Q: The target is the arthropod large ribosomal subunit protein uL14m.

Target sequence: MALRNTMMNFSSRAIHTSAICNQIIKLTRLRVVDNSDIGKQAMVEGKPPKCIHIYNKIGVGYIGDKVLVAIKGEKKKGILVGLKQNQKTKVPKFDSNNIVLIDDSGTPLGTRIHVPIPHILRTILKNKTHAKGADYTKLIAIATRFV

Starting minibinder sequence: SSDAELDAALDELFARMRRAKAAGDRRAFRRAEDELEAVVRADTLRMELARAGRALRRNGYSPREVAYARRKGRRFLERFARNNGFSFEEFLNQ

In silico complex, binder last:
């Protein structure tokens, strides 16, 4: 009884708003931007990897987050390297949600990333390299341009 | 825990996809993909309910009120968000 009455008074308490943005959640399709064989094949077939898990506590993917994807019937990991977000003037906007496929150690499956990736990734991935038992220096090394 | 149960379900589904691929059975592969999506969708709902609970806690609702709202489910929380002028996604980001 008390719970029912409490929930009837549930409305109209103050709700503090936060910035709204396009979000990467589970089942979001992600564009592979590396030259890995499995990534190229999936993109050519029109079946880009689909996010099935996000390795953080909030369940929403941000730049530099590790995710698990289903791709061509296989389970692969990747790093989010681009976001499709509503942006203010003079802020770079990516036209897709971009992923680089990696192995369990953080090593890219491909040898090159064909698109610019955010400059902040250098700092983010450096900080994660020793904290997560993975080494992302090779991912940064195969990037061609930072923005 | 629910994370261990999710991992086991995913491993089984990927094993089914591997077997279907080796057998050339496109229909079995598609069925396993559809089940994978259903499992991930159910887990997404669980995570959305947890996020809604945290948003309610940040806005002064008690743990008991949060537990009640989570038991009522997504439809209740969508209505709550709408009554406060938010889409469900906006509410989850509170």
């Amino acid at each position: 009884m008390a719970l029912r009455n409490t929930m009837m008074n549930f409305s109209s308490r103050a709700i503090h708003t936060s910035a709204i943005c396009n979000q990467i959640i589970k089942l979001t399709r992600l564009r592979v931007v590396d030259n890995s064989d499995i990534g190229k094949q999936a993109m050519v077939e029109g079946k880009p990897p689909k996010c099935i898990h996000i390795y953080n506590k909030i369940g929403v993917g941000y730049i530099g987050d590790k995710v698990l994807v289903a791709i061509k019937g296989e389970k692969k990991k990747g790093i989010l390297v681009g976001l499709k977000q509503n942006q203010k003037t003079k802020v770079p906007k990516f036209d897709s949600n971009n992923i680089v496929l990696i192995d369990d150690s953080g090593t890219p499956l491909g040898t090159r990333i064909h698109v610019p990736i955010p400059h902040i990734l250098r700092t983010i991935l450096k900080n994660k390299t020793h904290a997560k038992g993975a080494d992302y220096t090779k991912l940064i090394a195969i990037a061609t341009r930072f923005v | 825990s629910s994370d261990a149960e999710l991992d086991a379900a995913l491993d089984e589904l990927f094993a089914r996809m591997r077997r279907a691929k080796a057998a050339g059975d496109r229909r079995a592969f598609r069925r396993a993909e559809d089940e994978l999506e259903a499992v991930v969708r159910a887990d997404t709902l669980r995570m959305e309910l947890a996020r809604a609970g945290r948003a309610l806690r940040r806005n002064g609702y008690s743990p008991r009120e949060v537990a009640y709202a989570r038991r009522k489910g997504r439809r209740f929380l969508e209505r709550f968000a709408r009554n406060n002028g938010f889409s469900f996604e906006e509410f989850l980001n509170q």

A: All structures here, and all judgments of whether binding rises, falls or holds, are computed rather than measured.

Q: The starting binder is the first template. Its F14 rests against target I52, A70, G73, E74 and K75, and its L56 grazes target F10. Does F14->Q/L56->E strengthen binding?

A: No, predicted binding weakens sharply, and no reliable bound arrangement emerges. Losing the aromatic ring probably removes a hydrophobic anchor, though the glutamate may contribute.

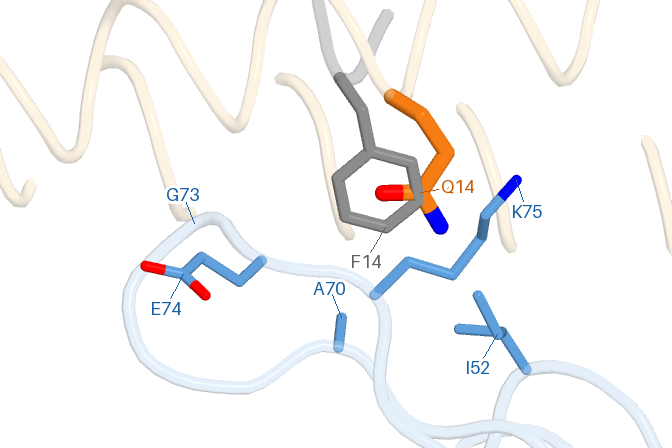
Binder F14->Q is shown beside target I52, A70, G73, E74 and K75, with the old side chain gray, the new orange and target residues blue. The close-ups each come from a single predicted structure, whose polar contacts are dashed; the description keeps to bonds found in a majority of the models.

Q: How does F14->W/E90->Q compare with the template? It changes that same ring and binder E90, which brushes target I20.

A: It probably underperforms. Binder Q90 settles against target I20, while W14 keeps target A70, E74 and K75 but loses I52 and G73. The larger ring may fit this patch poorly, although neither substitution appears alone.

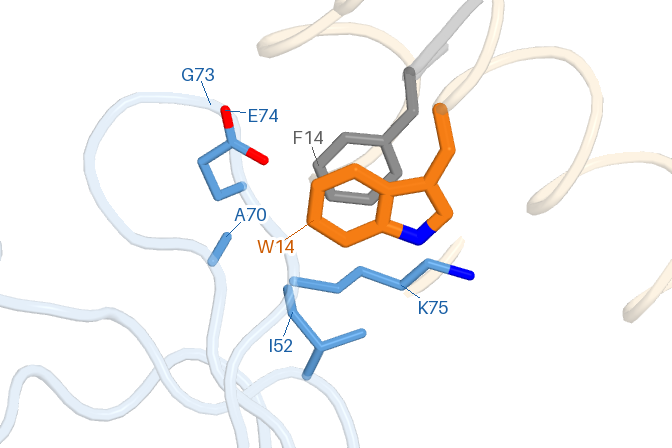
Binder F14->W is shown with target I52, A70, G73, E74 and K75.

Q: Binder N93, in helix 5, just reaches target Q23. Does N93->E damage binding?

A: It doesn't; predicted binding is stable. The glutamate only skims target I20, suggesting a peripheral position.

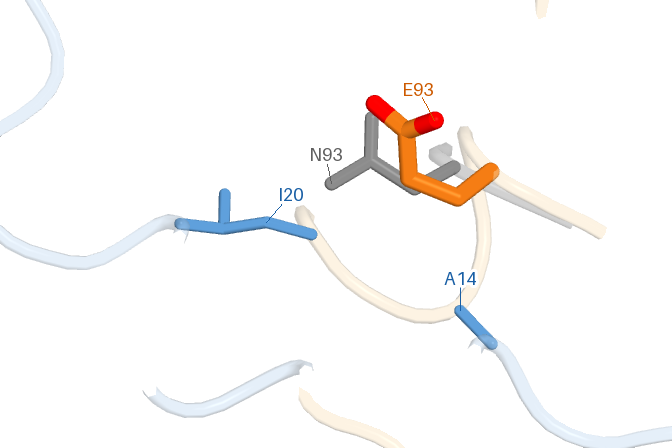
Binder N93->E is shown with target A14 and I20.

Q: Binder E37 contacts target L27 and forms a salt bridge with K50, while binder F80 meets target F10. Does E37->R/F80->Q give stronger binding?

A: No, modelled binding weakens. The binder shifts, its R37 finds no lasting partner, and its Q80 only grazes target H16. Reversing a charge beside lysine and removing aromatic packing are both plausible costs.

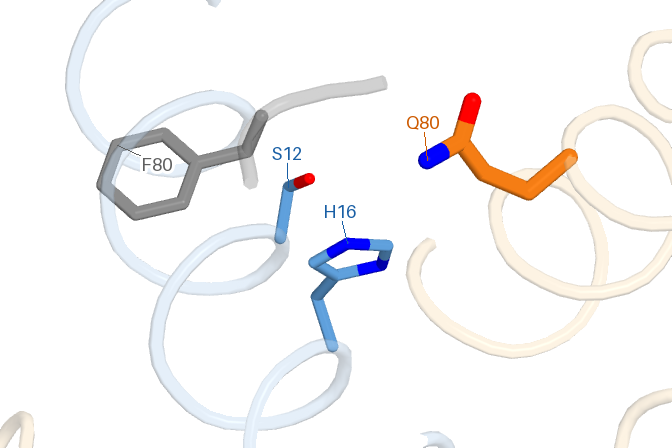
Binder F80->Q is shown with target S12 and H16.

Q: In helix 2, binder V40 sits against target K26, L27 and I52, and binder M47 brushes K26. How does V40->L/M47->F fare?

A: It probably falls short of the template. The binder moves, its L40 loses target K26, and its F47 meets target G59. The added bulk may disturb how the helix seats, despite new hydrogen bonds elsewhere.

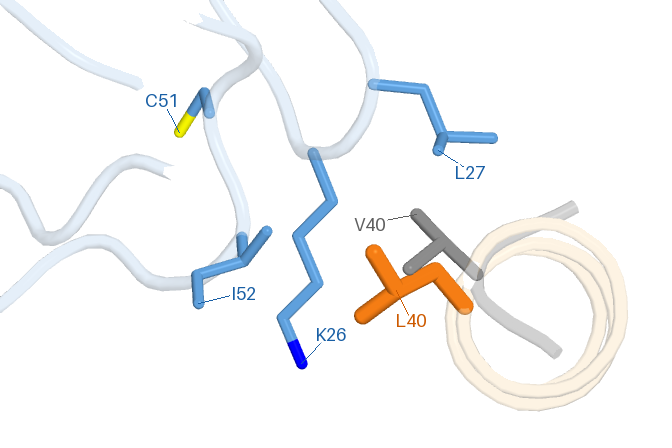
Binder V40->L is shown with target K26, L27, C51 and I52.

Q: Binder L6, in helix 1, lightly touches target K26, while binder R71, in helix 3, has no steady partner. Does L6->Q/R71->M harm binding?

A: It doesn't; computed binding holds. Neither new side chain engages the target consistently, which probably explains the tolerance.

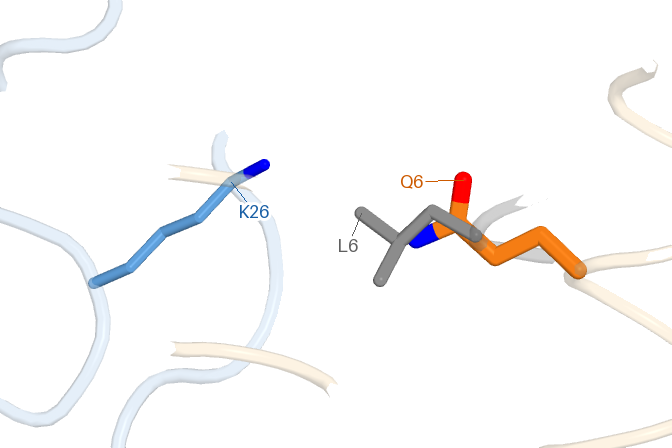
Binder L6->Q is shown with target K26.

Q: Returning to binder N93 and its faint contact with target Q23, does N93->D strengthen binding?

A: No; predicted binding matches the template. Aspartate makes no lasting contact. As with glutamate, a negative charge here seems to offer nothing.

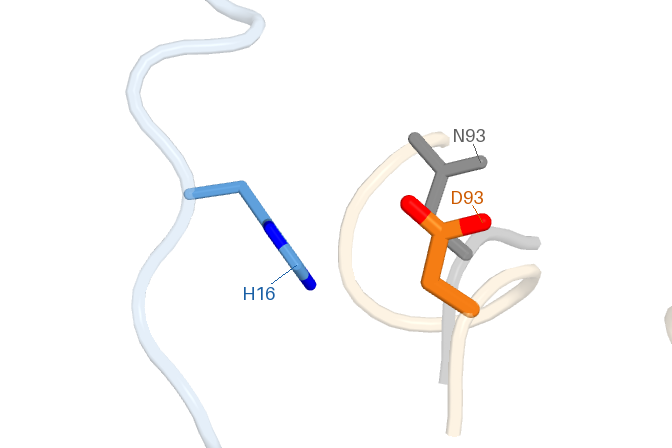
Binder N93->D is shown with target H16.

Q: Binder F29, in helix 2, lies against target G73, while binder F76, in helix 4, has no stable target contact. What is the effect of F29->L/F76->M?

A: The design probably underperforms the template. Neither replacement holds onto the target, and the binder repositions. Glycine leaves backbone exposed that a flat ring may cover better than leucine, but either substitution could also alter the binder's internal packing.

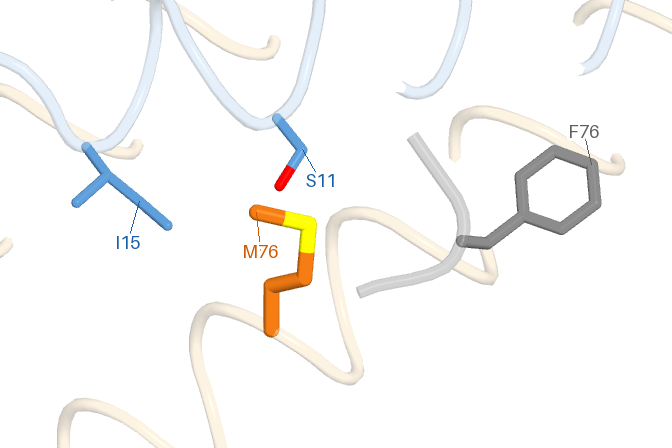
Binder F76->M is shown with target S11 and I15.

Q: Binder D7, in helix 1, lacks a steady partner, and binder F86, in a loop, contacts target I15. Does D7->M/F86->L damage binding?

A: It doesn't; predicted binding improves, and this becomes the template. Binder M7 reaches H53 and L68 on the target's strands, while binder L86 and N84 meet target F10. Methionine plausibly buries surface that a short, charged aspartate cannot, but the credit belongs to the pair.

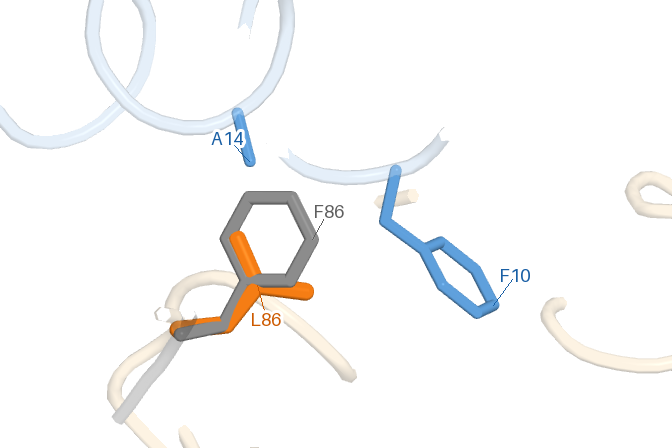
Binder F86->L is shown with target F10 and A14.

Q: Binder L86 now rests on target F10, and binder N93 skims target I20. Does L86->Y/N93->H bind more strongly?

A: No; it is expected to match the template, which stays. Tyrosine keeps target F10 and adds R13, but histidine finds no steady partner and binder Q94 loses target F10. The gains and losses may cancel.

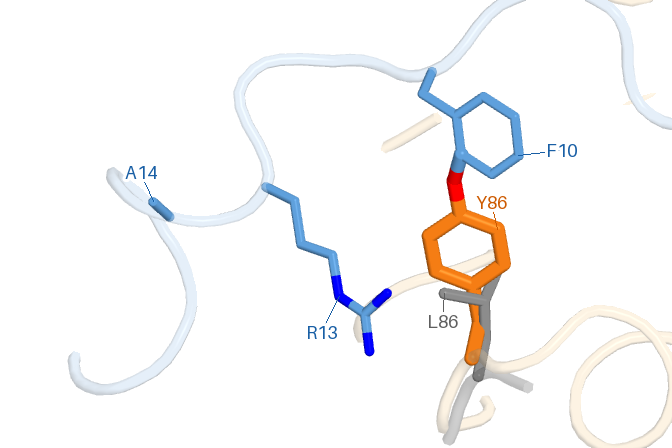
Binder L86->Y is shown with target F10, R13 and A14.

Q: Binder E65, in helix 3, touches target L3 and forms a salt bridge with R4. How does E65->F compare?

A: It probably matches the template. Phenylalanine keeps target L3 without the salt bridge, so either that bridge matters little or the ring compensates.

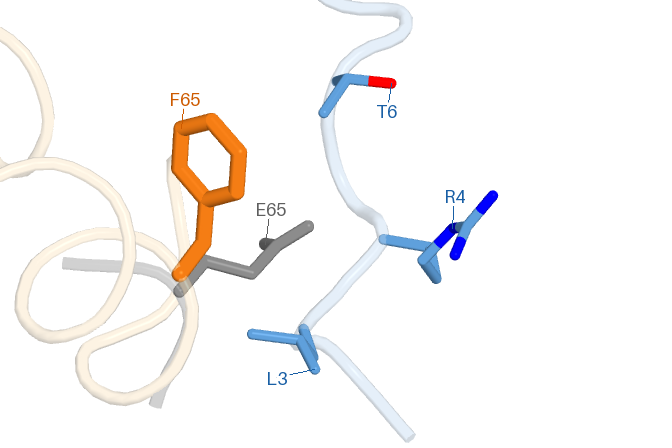
Binder E65->F is shown with target L3, R4 and T6.

Q: Binder V40 nestles among target K26, L27 and I52, and binder D43 forms a salt bridge with K26. Does V40->D/D43->W hurt binding?

A: It does; predicted binding suffers severely, and the binder cannot be placed reliably. The likely reasons are a charge pressed against hydrophobic residues and the loss of the lysine's acidic partner.

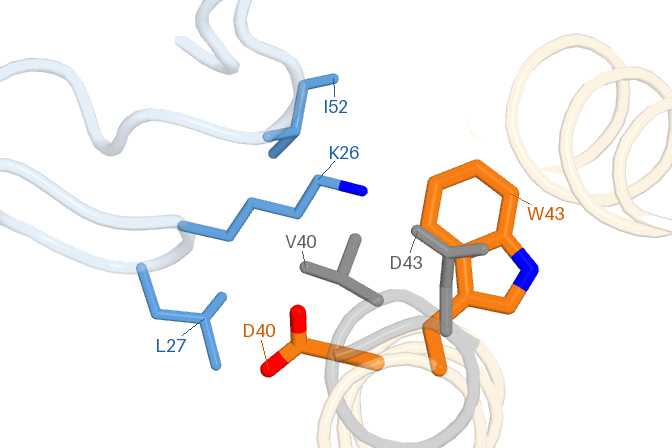
Binder V40->D/D43->W is shown with target K26, L27 and I52.

Q: Binder L36, in helix 2, grazes target I52, and binder E89, in helix 5, brushes target I20 and Q23. Does L36->V/E89->A strengthen binding?

A: Yes, stronger binding is predicted, and this becomes the template. Valine still only grazes target I52, and alanine has no lasting contact, so the contacts don't explain the gain.

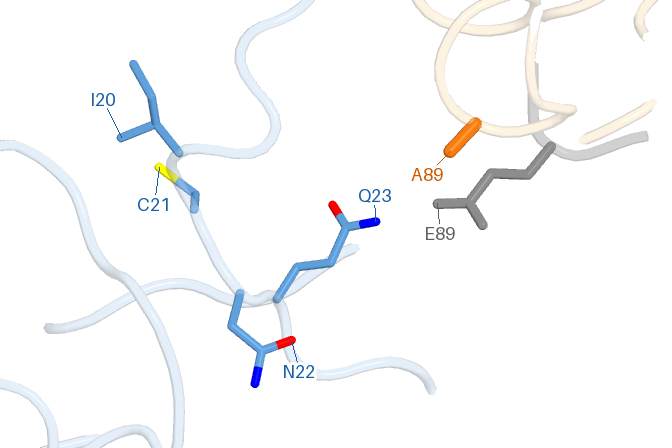
Binder E89->A is shown with target I20, C21, N22 and Q23.

Q: Binder V40 still contacts target K26, L27 and I52, with binder D43 paired to K26. How does V40->D/D43->R fare?

A: It probably falls far below the template, with no dependable bound arrangement. Arginine may repel target K26. Both designs with aspartate at binder position 40 also lose D43, so the two costs cannot be separated.

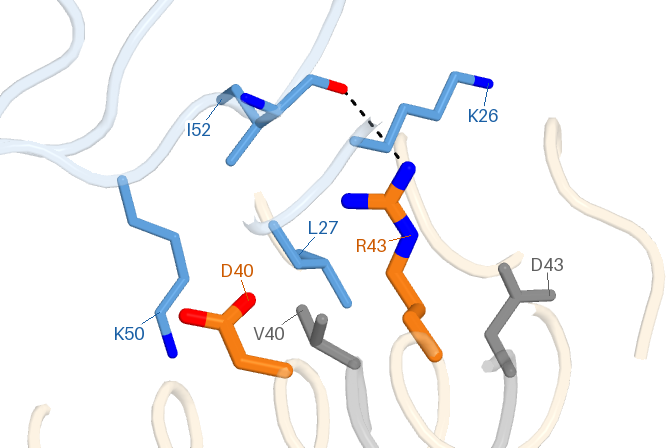
Binder V40->D/D43->R is shown with target K26, L27, K50 and I52.

Q: Binder K21 hydrogen-bonds to the backbone of target K72, close to that lysine's like charge, and binder F80 now rests on target M8. Does K21->L/F80->N damage binding?

A: It does; modelled binding suffers. Neither replacement keeps a steady contact. Any relief from charge repulsion seems outweighed by losing the hydrogen bond, the ring's packing, or both.

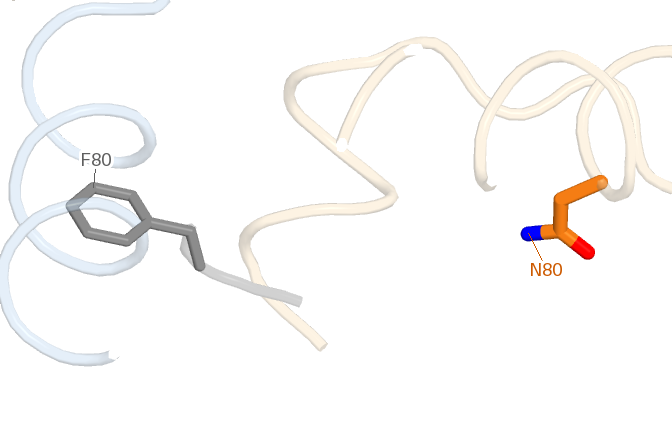
Binder F80->N is shown, with no target residue near enough to draw.

Q: Binder L10, in helix 1, only just reaches target I52 and L68. Does L10->F bring stronger binding?

A: Yes, predicted binding strengthens, and this becomes the template. Binder F10 sits against target I52, L68 and K75, although binder L56 loses target M8. This substitution stands alone, and its larger ring probably fills space over the strands that leucine leaves open.

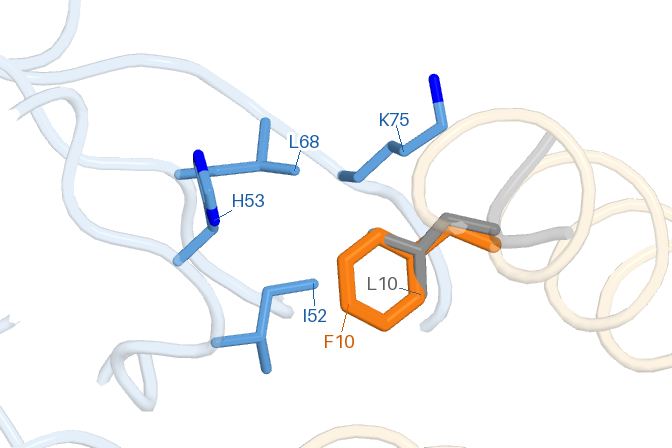
Binder L10->F is shown with target I52, H53, L68 and K75.

Q: Which design ranks best overall?

A: The one carrying D7->M/L10->F/L36->V/F86->L/E89->A, which has a confidently modelled interface and is predicted to bind far better than the start.

Its sequence: SSDAELMAAFDELFARMRRAKAAGDRRAFRRAEDEVEAVVRADTLRMELARAGRALRRNGYSPREVAYARRKGRRFLERFARNNGLSFAEFLNQ

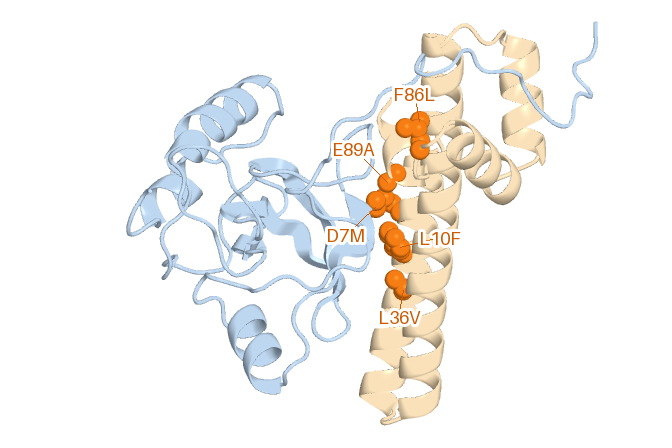
The whole complex is shown with the target pale blue, the binder pale orange and side chains differing from the start as orange spheres.

Q: What does this target want from a binder?

A: The predictions favor hydrophobic cover of the target's strands around I52, H53, L68 and A70, supplied by binder M7, F10 and F14 along one face of helix 1. Size appears to matter: phenylalanine beats leucine at position 10, yet the design with tryptophan at 14 ranks lower. Nearby, binder F29 covers target G73, binder K21 bonds to the backbone of target K72, and binder R18 pairs with target E74.

They also favor a compact hydrophobic residue at binder position 40, and acids facing the target's lysines: binder D11, E37 and D43 pair with target K75, K50 and K26, respectively. On the target's loops, binder F80 covers M8 and F10, and binder L86 meets I15 in the final model. Binder V36 and A89 are favored together, for no clear reason, while positions 6, 65, 71 and 93 tolerate the substitutions tried.

The predictions disfavor polar replacements for binder F14 or F80, charge or extra bulk at 40, loss of the acids at 37 and 43, and leucine at 21 or 29. These warnings come from paired substitutions, so each position's share remains an inference.